The binder covers a largely helical face of a DUF2949 domain-containing protein from Cyanophyceae. A tryptophan, a phenylalanine, a methionine and several leucines form a hydrophobic patch there, bordered by a glutamine on one side and a row of acidic residues on the other. Structures and effects on binding are all predictions, with nothing measured in the laboratory.

The target sequence is: MELMMNHPLVCFLSEDLALPHESIALAVQHSEQTPSLLPMILWQYGLVSLAQLEQIFDWLEHRHVSPVQNQPEYEYEQAA

The starting design, a 69-residue minibinder, is: SEEKKIILKLIKLEEENFKIQSAQLKAAIKKSKKSKIKQKLFKDALEANKNMHKVIYKILVELYKAAPN

Here is the predicted structure of the unmutated complex.
Amino acid sequence: MELMMNHPLVCFLSEDLALPHESIALAVQHSEQTPSLLPMILWQYGLVSLAQLEQIFDWLEHRHVSPVQNQPEYEYEQAA
Amino acid sequence: SEEKKIILKLIKLEEENFKIQSAQLKAAIKKSKKSKIKQKLFKDALEANKNMHKVIYKILVELYKAAPN
């Protein structure tokens, strides 16, 4: 459950949304107990807009495009 | 005391901020009805925001009680 600076979500934030590395690091630090909260923490700190939060959630959604795994269940590992 | 007055202003600001943030997330939930995954992500954010508000509100109330009269 540890969120690392090489995590795919962190790469998306840095490369696609062009967030400063210092902003990402701050949000990662504050989300260590609940890594799924990273996007919401970014939004609450004013580091991303609501539109950018939607882009992050769109990115998370598109990680589940495999036809075999598209059951009614969501695909990110929140319940663990 | 001026400390209590400041804390009351902070409580009012937290309530206003929570209302605004909740409304934004609820609107995003409605906008996301065609995507169950995205809707779930916004619903989780709404619940987390509510829990954070409860903590912040409780802290502010305790600061108010502890402040000089």

The binder's first helix leans on target W43 and L50, its second runs over M40, F57 and L60, and the loop between them reaches E61. Each round edits the running best, initially this design, and is compared with it. Edited residues are always the binder's, and their contact partners are the target's.

Round 1 tries N17R, at a first-helix position with no steady target contact. Computed binding is essentially unchanged. The arginine finds no partner either, which probably explains the indifference, although binder K38 picks up contact with E61. The edit is not kept.

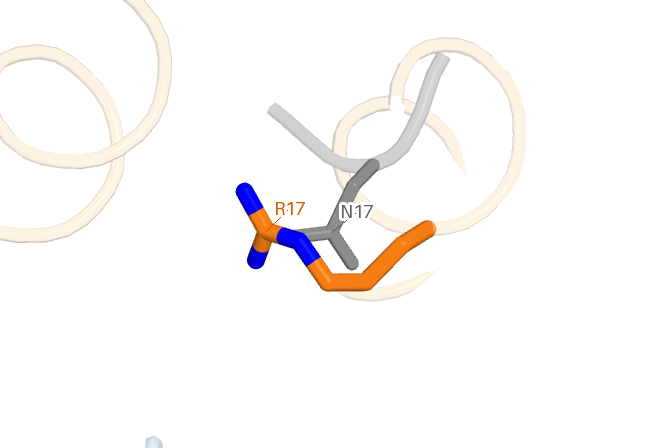
N17R, with no target residue near enough to draw; in the close-ups, old side chains are gray, new ones orange and target residues blue. The close-ups each come from a single predicted structure, whose polar contacts are dashed; the text counts only contacts that most of the models share.

Round 2 combines Q21L/K31H/F42L. Q21 rests on W43, K31 forms a salt bridge with E54, and F42 lies against L53, E54 and F57. The variant ranks lower and has no reliable placement on the target. Losing a charge pair and an aromatic ring could both matter, but their effects cannot be separated.

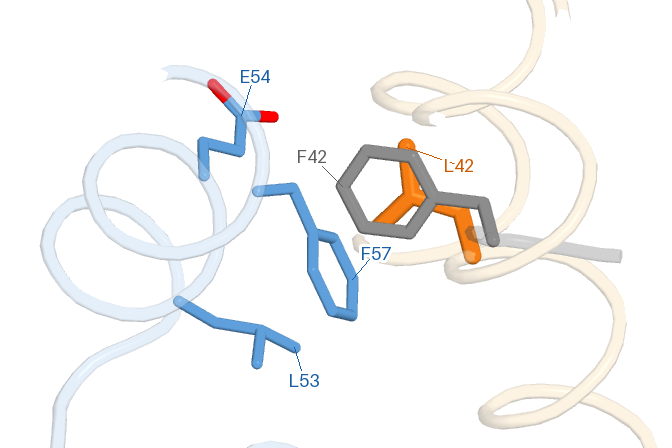
F42L beside target L53, E54 and F57.

In round 3, A48N replaces a second-helix alanine that only grazes L37 and M40. The design ranks about level with the running best. The asparagine does settle against M40, but a polar amide presumably gains little from a methionine, and the alanine stays.

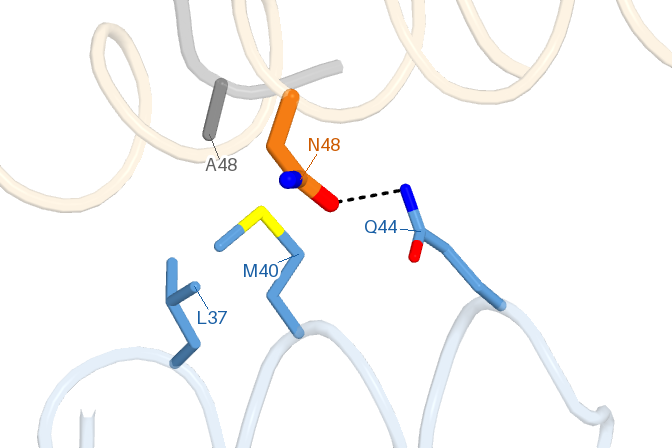
A48N with target L37, M40 and Q44.

Round 4 makes Q24N/K40G/A48K. Q24 touches W43 and L50, binder K40 has no regular partner, and A48 sits at the edge of the patch. Together the edits are predicted to diminish binding, and the docking becomes uncertain. Asparagine may fall short of the glutamine's contacts, glycine may loosen the helix, and lysine brings charge near hydrophobic residues.

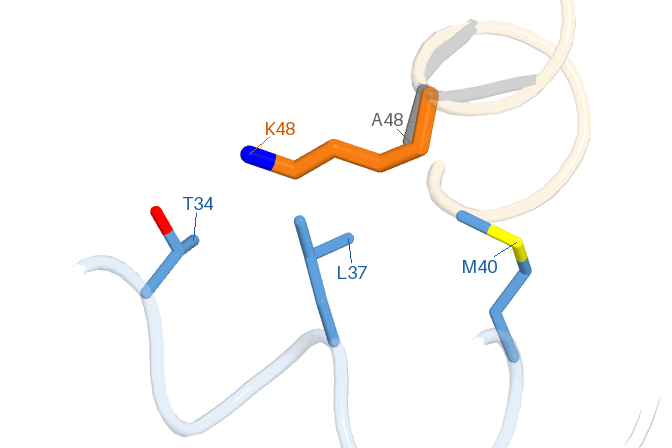
A48K, overlaid on the earlier design's pose, near target T34, L37 and M40.

Round 5, I37N/F42V/N49Y, works along the second helix, where I37 leans on E61 and H64, F42 meets F57 and its neighbours, and N49 hydrogen-bonds to Q44. Computed binding goes down sharply, with no dependable pose left. A likely reason is that hydrophobic packing shrinks just as a bulky ring replaces the hydrogen-bonding amide.

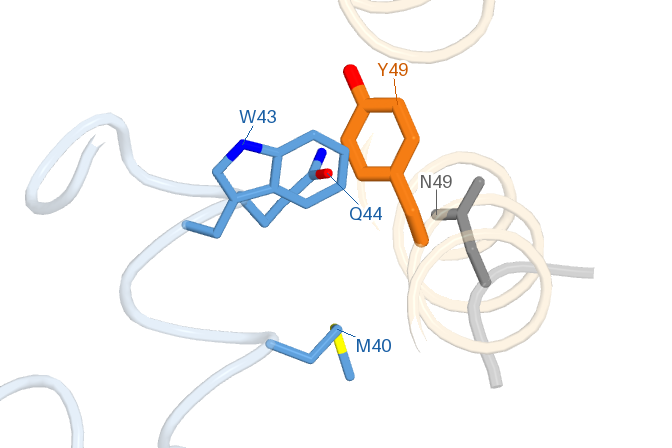
N49Y among target M40, W43 and Q44.

Round 6 introduces K40A/F42I/A45I, changing the unengaged lysine, the phenylalanine beside F57 and an alanine that sits against target M40. This is expected to be a weaker binder, and its position is unresolved. Isoleucine may be too bulky at 45, where the helix runs close to the target, and a poor substitute for a flat ring at 42.

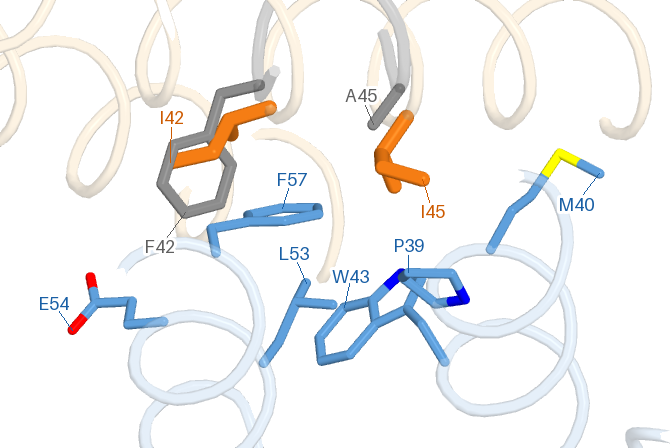
A45I and F42I, with target residues including M40, W43 and F57.

Round 7 tests Q21S/L25G/I37P. Q21 and L25 both contact W43, while I37 meets E61 and H64. The combination is expected to reduce affinity, and no convincing complex emerges. Serine and glycine offer the tryptophan little surface, and glycine and proline can both disturb helices, so several causes are plausible.

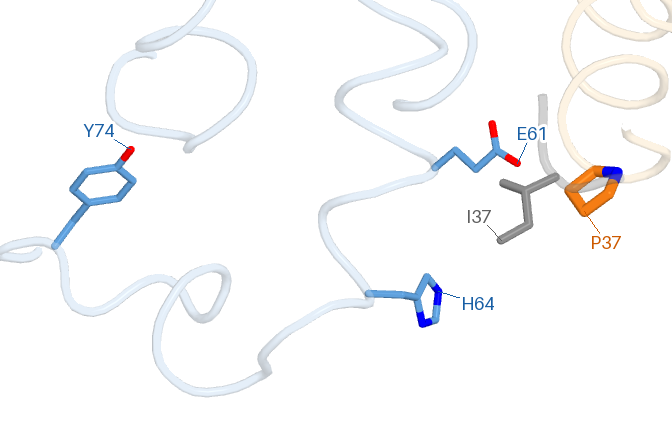
I37P near target E61, H64 and Y74.

Round 8 makes a single edit in the loop, S35R, where the serine hydrogen-bonds to E61. Computed binding goes up. The arginine forms salt bridges with both D58 and E61 and also lies against E61. Elsewhere, binder A45 gains contact with F57 as K38 loses it. A long, positively charged side chain seems to suit this acidic edge, spanning neighbouring carboxylates that serine cannot. This design becomes the running best.

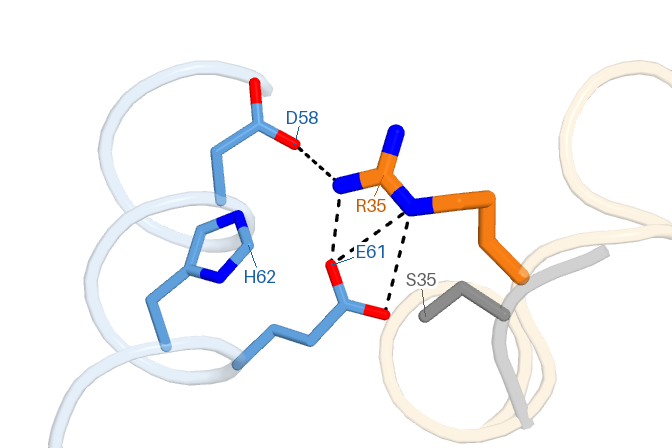
S35R with target D58, E61 and H62.

Round 9 tries L41V, in the second helix, where the leucine nestles against F57 and L60. The variant ranks far lower and cannot be placed with confidence. Since valine is also hydrophobic, shape is the probable issue: it is shorter and branches next to the backbone, which makes it less comfortable in a helix and less able to fill the same space.

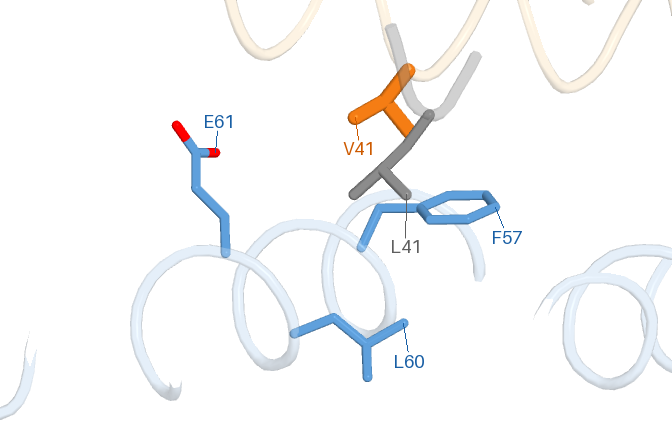
L41V beside target F57, L60 and E61.

Round 10 brings A28K/K31R/M52F. A28 has no steady contact, K31 pairs with E54, and M52 now touches target I41 and Q44. The set is predicted to boost binding. K28 lies along L50 and E54 and forms a salt bridge with the latter, while R31 has no lasting partner. F52 rests on Q44, and binder K38 gains packing against E54. Lysine looks well matched to position 28, with a hydrocarbon stem for the leucine and a charged tip for the glutamate, though no edit can be credited alone. All three are carried forward.

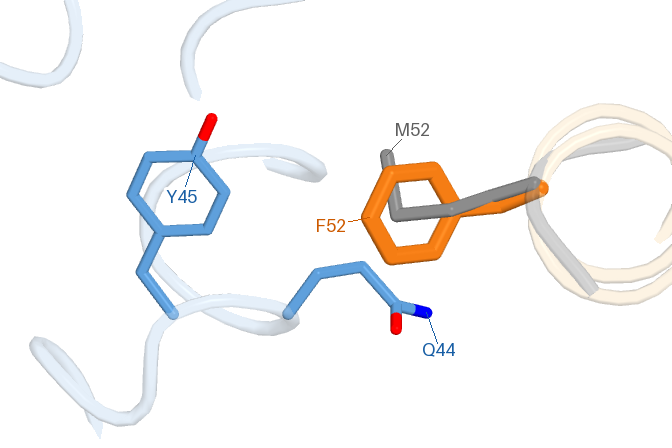
M52F near target Q44 and Y45, with the old binder superimposed on the new pose.

Round 11 is Q21M/K34H/K38N. Q21 touches W43, K34 in the loop just brushes E77, and K38 makes salt bridges with E54 and D58. A much weaker binder is expected. The pose shifts: M21 contacts M40, W43 and L53, H34 has no regular partner, and N38 only leans on E61. Binder L25 moves from W43 to M40 and F57, and K28 loses its packing on L50 and E54. Removing the charge at 38 may release the binder from its alignment, and the methionine's new contacts apparently do not compensate.

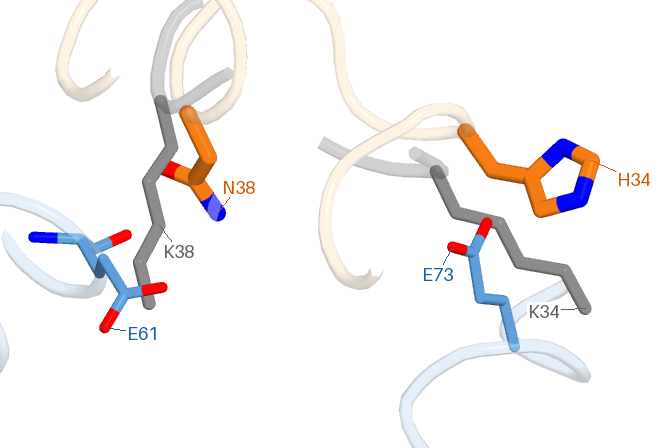
K38N and K34H with target E61 and E73, the old binder superimposed on the new pose.

Round 12 applies Q21L/L25I/A48L to the pair resting on W43 and to the alanine that skims M40. Computed binding goes down. L21 keeps W43, I25 touches W43 and L50, and L48 reaches M40, but the pose moves. Binder A45 trades F57 for W43, and N49 also meets W43 while losing its hydrogen bond to Q44. The added hydrophobic contact seems to come at the cost of the existing fit.

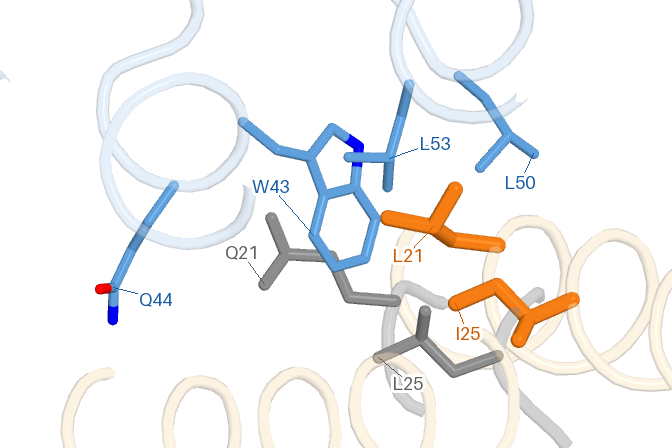
L25I and Q21L with target W43, Q44, L50 and L53.

Round 13, Q21K/Q24K/L25S, changes the first-helix cluster in which Q21 and L25 meet W43 and Q24 meets L50. It is predicted to diminish binding greatly, and no trustworthy pose remains. The lysines here would face mostly uncharged surface, and serine probably leaves the tryptophan poorly covered.

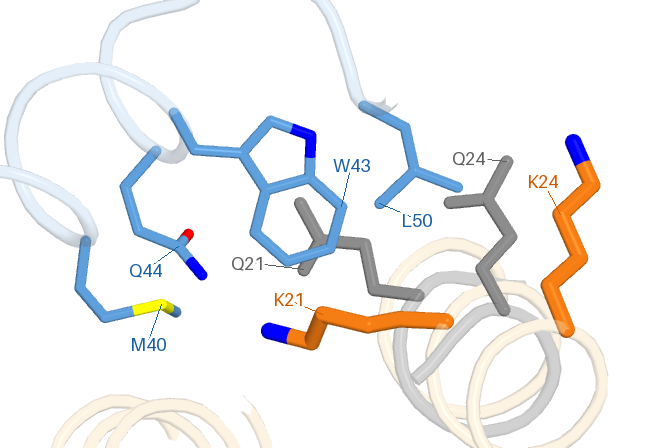
Q21K and Q24K, overlaid on the earlier design's pose, near target M40, W43, Q44 and L50.

Round 14 joins K34H/L41V/F42L. K34 is only loosely near E77, while L41 and F42 share F57 and also touch L60 and E54, respectively. The design ranks far lower, without a settled position on the target. L41V already did comparable damage alone, so this says little about the other two edits.

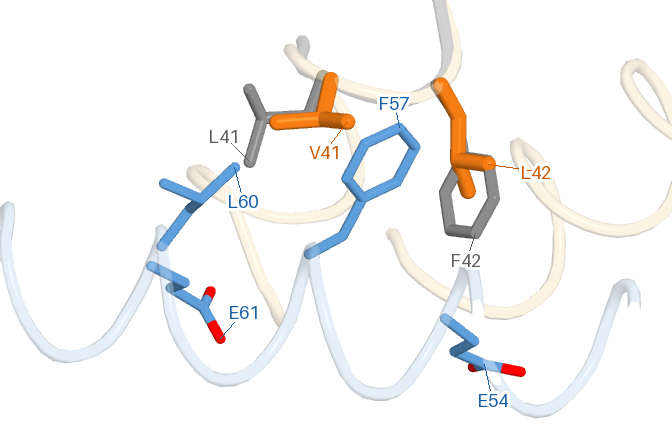
L41V and F42L, overlaid on the earlier design's pose, with target E54, F57, L60 and E61.

Round 15 adds a hydroxyl, through F42Y, to the ring that lies against E54 and F57. Computed binding holds roughly steady. The tyrosine keeps F57 but not E54, and binder K38 loses its packing on D58. Preserving the ring may be what matters, since leucine, valine and isoleucine here appeared only in lower-ranked designs, albeit always with other edits. The phenylalanine is retained.

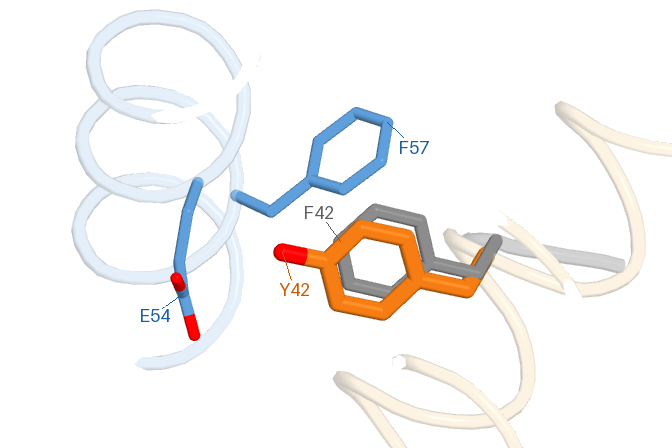
F42Y beside target E54 and F57.

Round 16 tests L25H alone, replacing the leucine that sits on W43. The edit is expected to reduce affinity substantially, and the binder's placement becomes unreliable. Histidine is more polar and differently shaped, which suggests that this spot depends on a close nonpolar fit against the tryptophan.

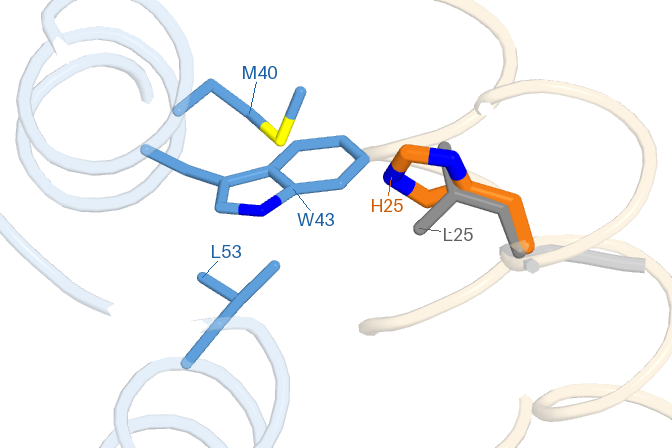
L25H, overlaid on the earlier design's pose, near target M40, W43 and L53.

In round 17 the edits are Q24A/R35M/K38E. Q24 contacts L50, R35 pairs with D58 and E61, and K38 pairs with E54 and D58. Computed binding goes down steeply, leaving no credible pose. Electrostatics is the natural suspect, because methionine cannot form the arginine's salt bridges and glutamate puts a negative charge among the target's carboxylates.

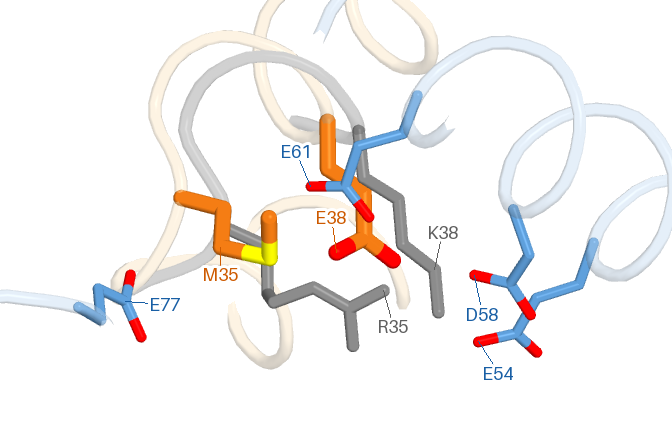
K38E and R35M, overlaid on the earlier design's pose, with target E54, D58, E61 and E77.

Round 18 makes Q24H/L25F/L41I, at the residues touching L50, W43 and the F57 and L60 pair, respectively. The result is expected to be a far weaker binder, and its docking is undetermined. Rings may crowd the first-helix contact, while isoleucine shares valine's branching near the backbone. Both ideas fit the earlier rounds, but neither is isolated here.

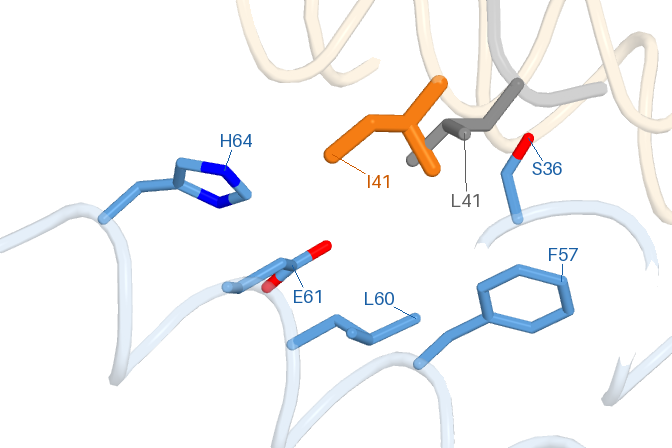
L41I with target residues including F57, L60 and E61.

Round 19 tries R31K/S32N/I56R, the first two in the first helix and the third in the second, none of them steadily touching the target. The combination is expected to enhance affinity. R56 hydrogen-bonds to Q44, while K31 and N32 only graze E54. Binder A48 now rests on M40 and F52 on I41, although R35 loses its packing on E61 and K38 its packing on D58, with their salt bridges intact. Arginine's reach to Q44 is a plausible source of the gain, but the edits were only tested together. All are kept.

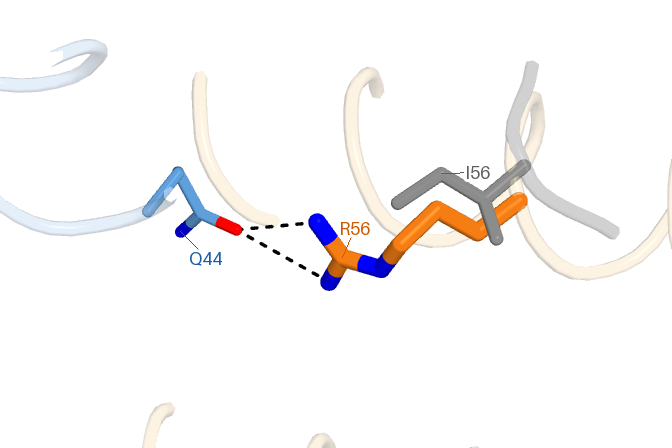
I56R with target Q44.

This is the best design overall, and it ranks far higher than the start, with a confidently predicted interface. It carries A28K/S32N/S35R/M52F/I56R, position 31 having returned to lysine.

Its sequence is: SEEKKIILKLIKLEEENFKIQSAQLKAKIKKNKKRKIKQKLFKDALEANKNFHKVRYKILVELYKAAPN

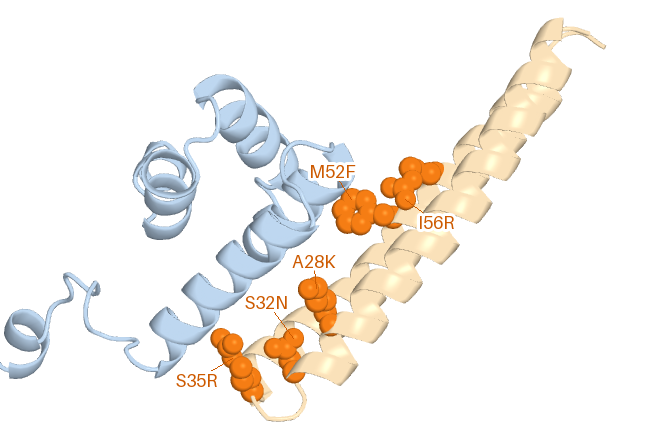
The final complex, with the target pale blue, the binder pale orange and side chains that differ from the start as orange spheres.

The predictions favor a closely fitted hydrophobic centre. Binder L25 on target W43 and binder L41 on F57 and L60 have the clearest support, since a single substitution at either sharply lowers computed binding. An aromatic ring at 42, phenylalanine or tyrosine, suits F57. Glutamines at 21 and 24, isoleucine at 37 and a small alanine at 45 complete the packing, though these were only changed in combination.

Around that centre, they favor long, positive side chains facing target E54, D58 and E61: arginine at 35, whose predicted benefit was isolated, and lysines at 28 and 38. On the other side, target Q44 takes hydrogen bonds from binder N49 and R56, with F52 lying against it and I41.

The predictions argue against polar or very small residues at 25, valine and probably isoleucine at 41, and neutralizing or reversing the charges at 35 and 38. Glycine or proline in the helices also appeared only in lower-ranked designs. Extra hydrophobicity near target W43 looks unhelpful when it displaces the pose, and added charge appears useful only where it can reach a partner.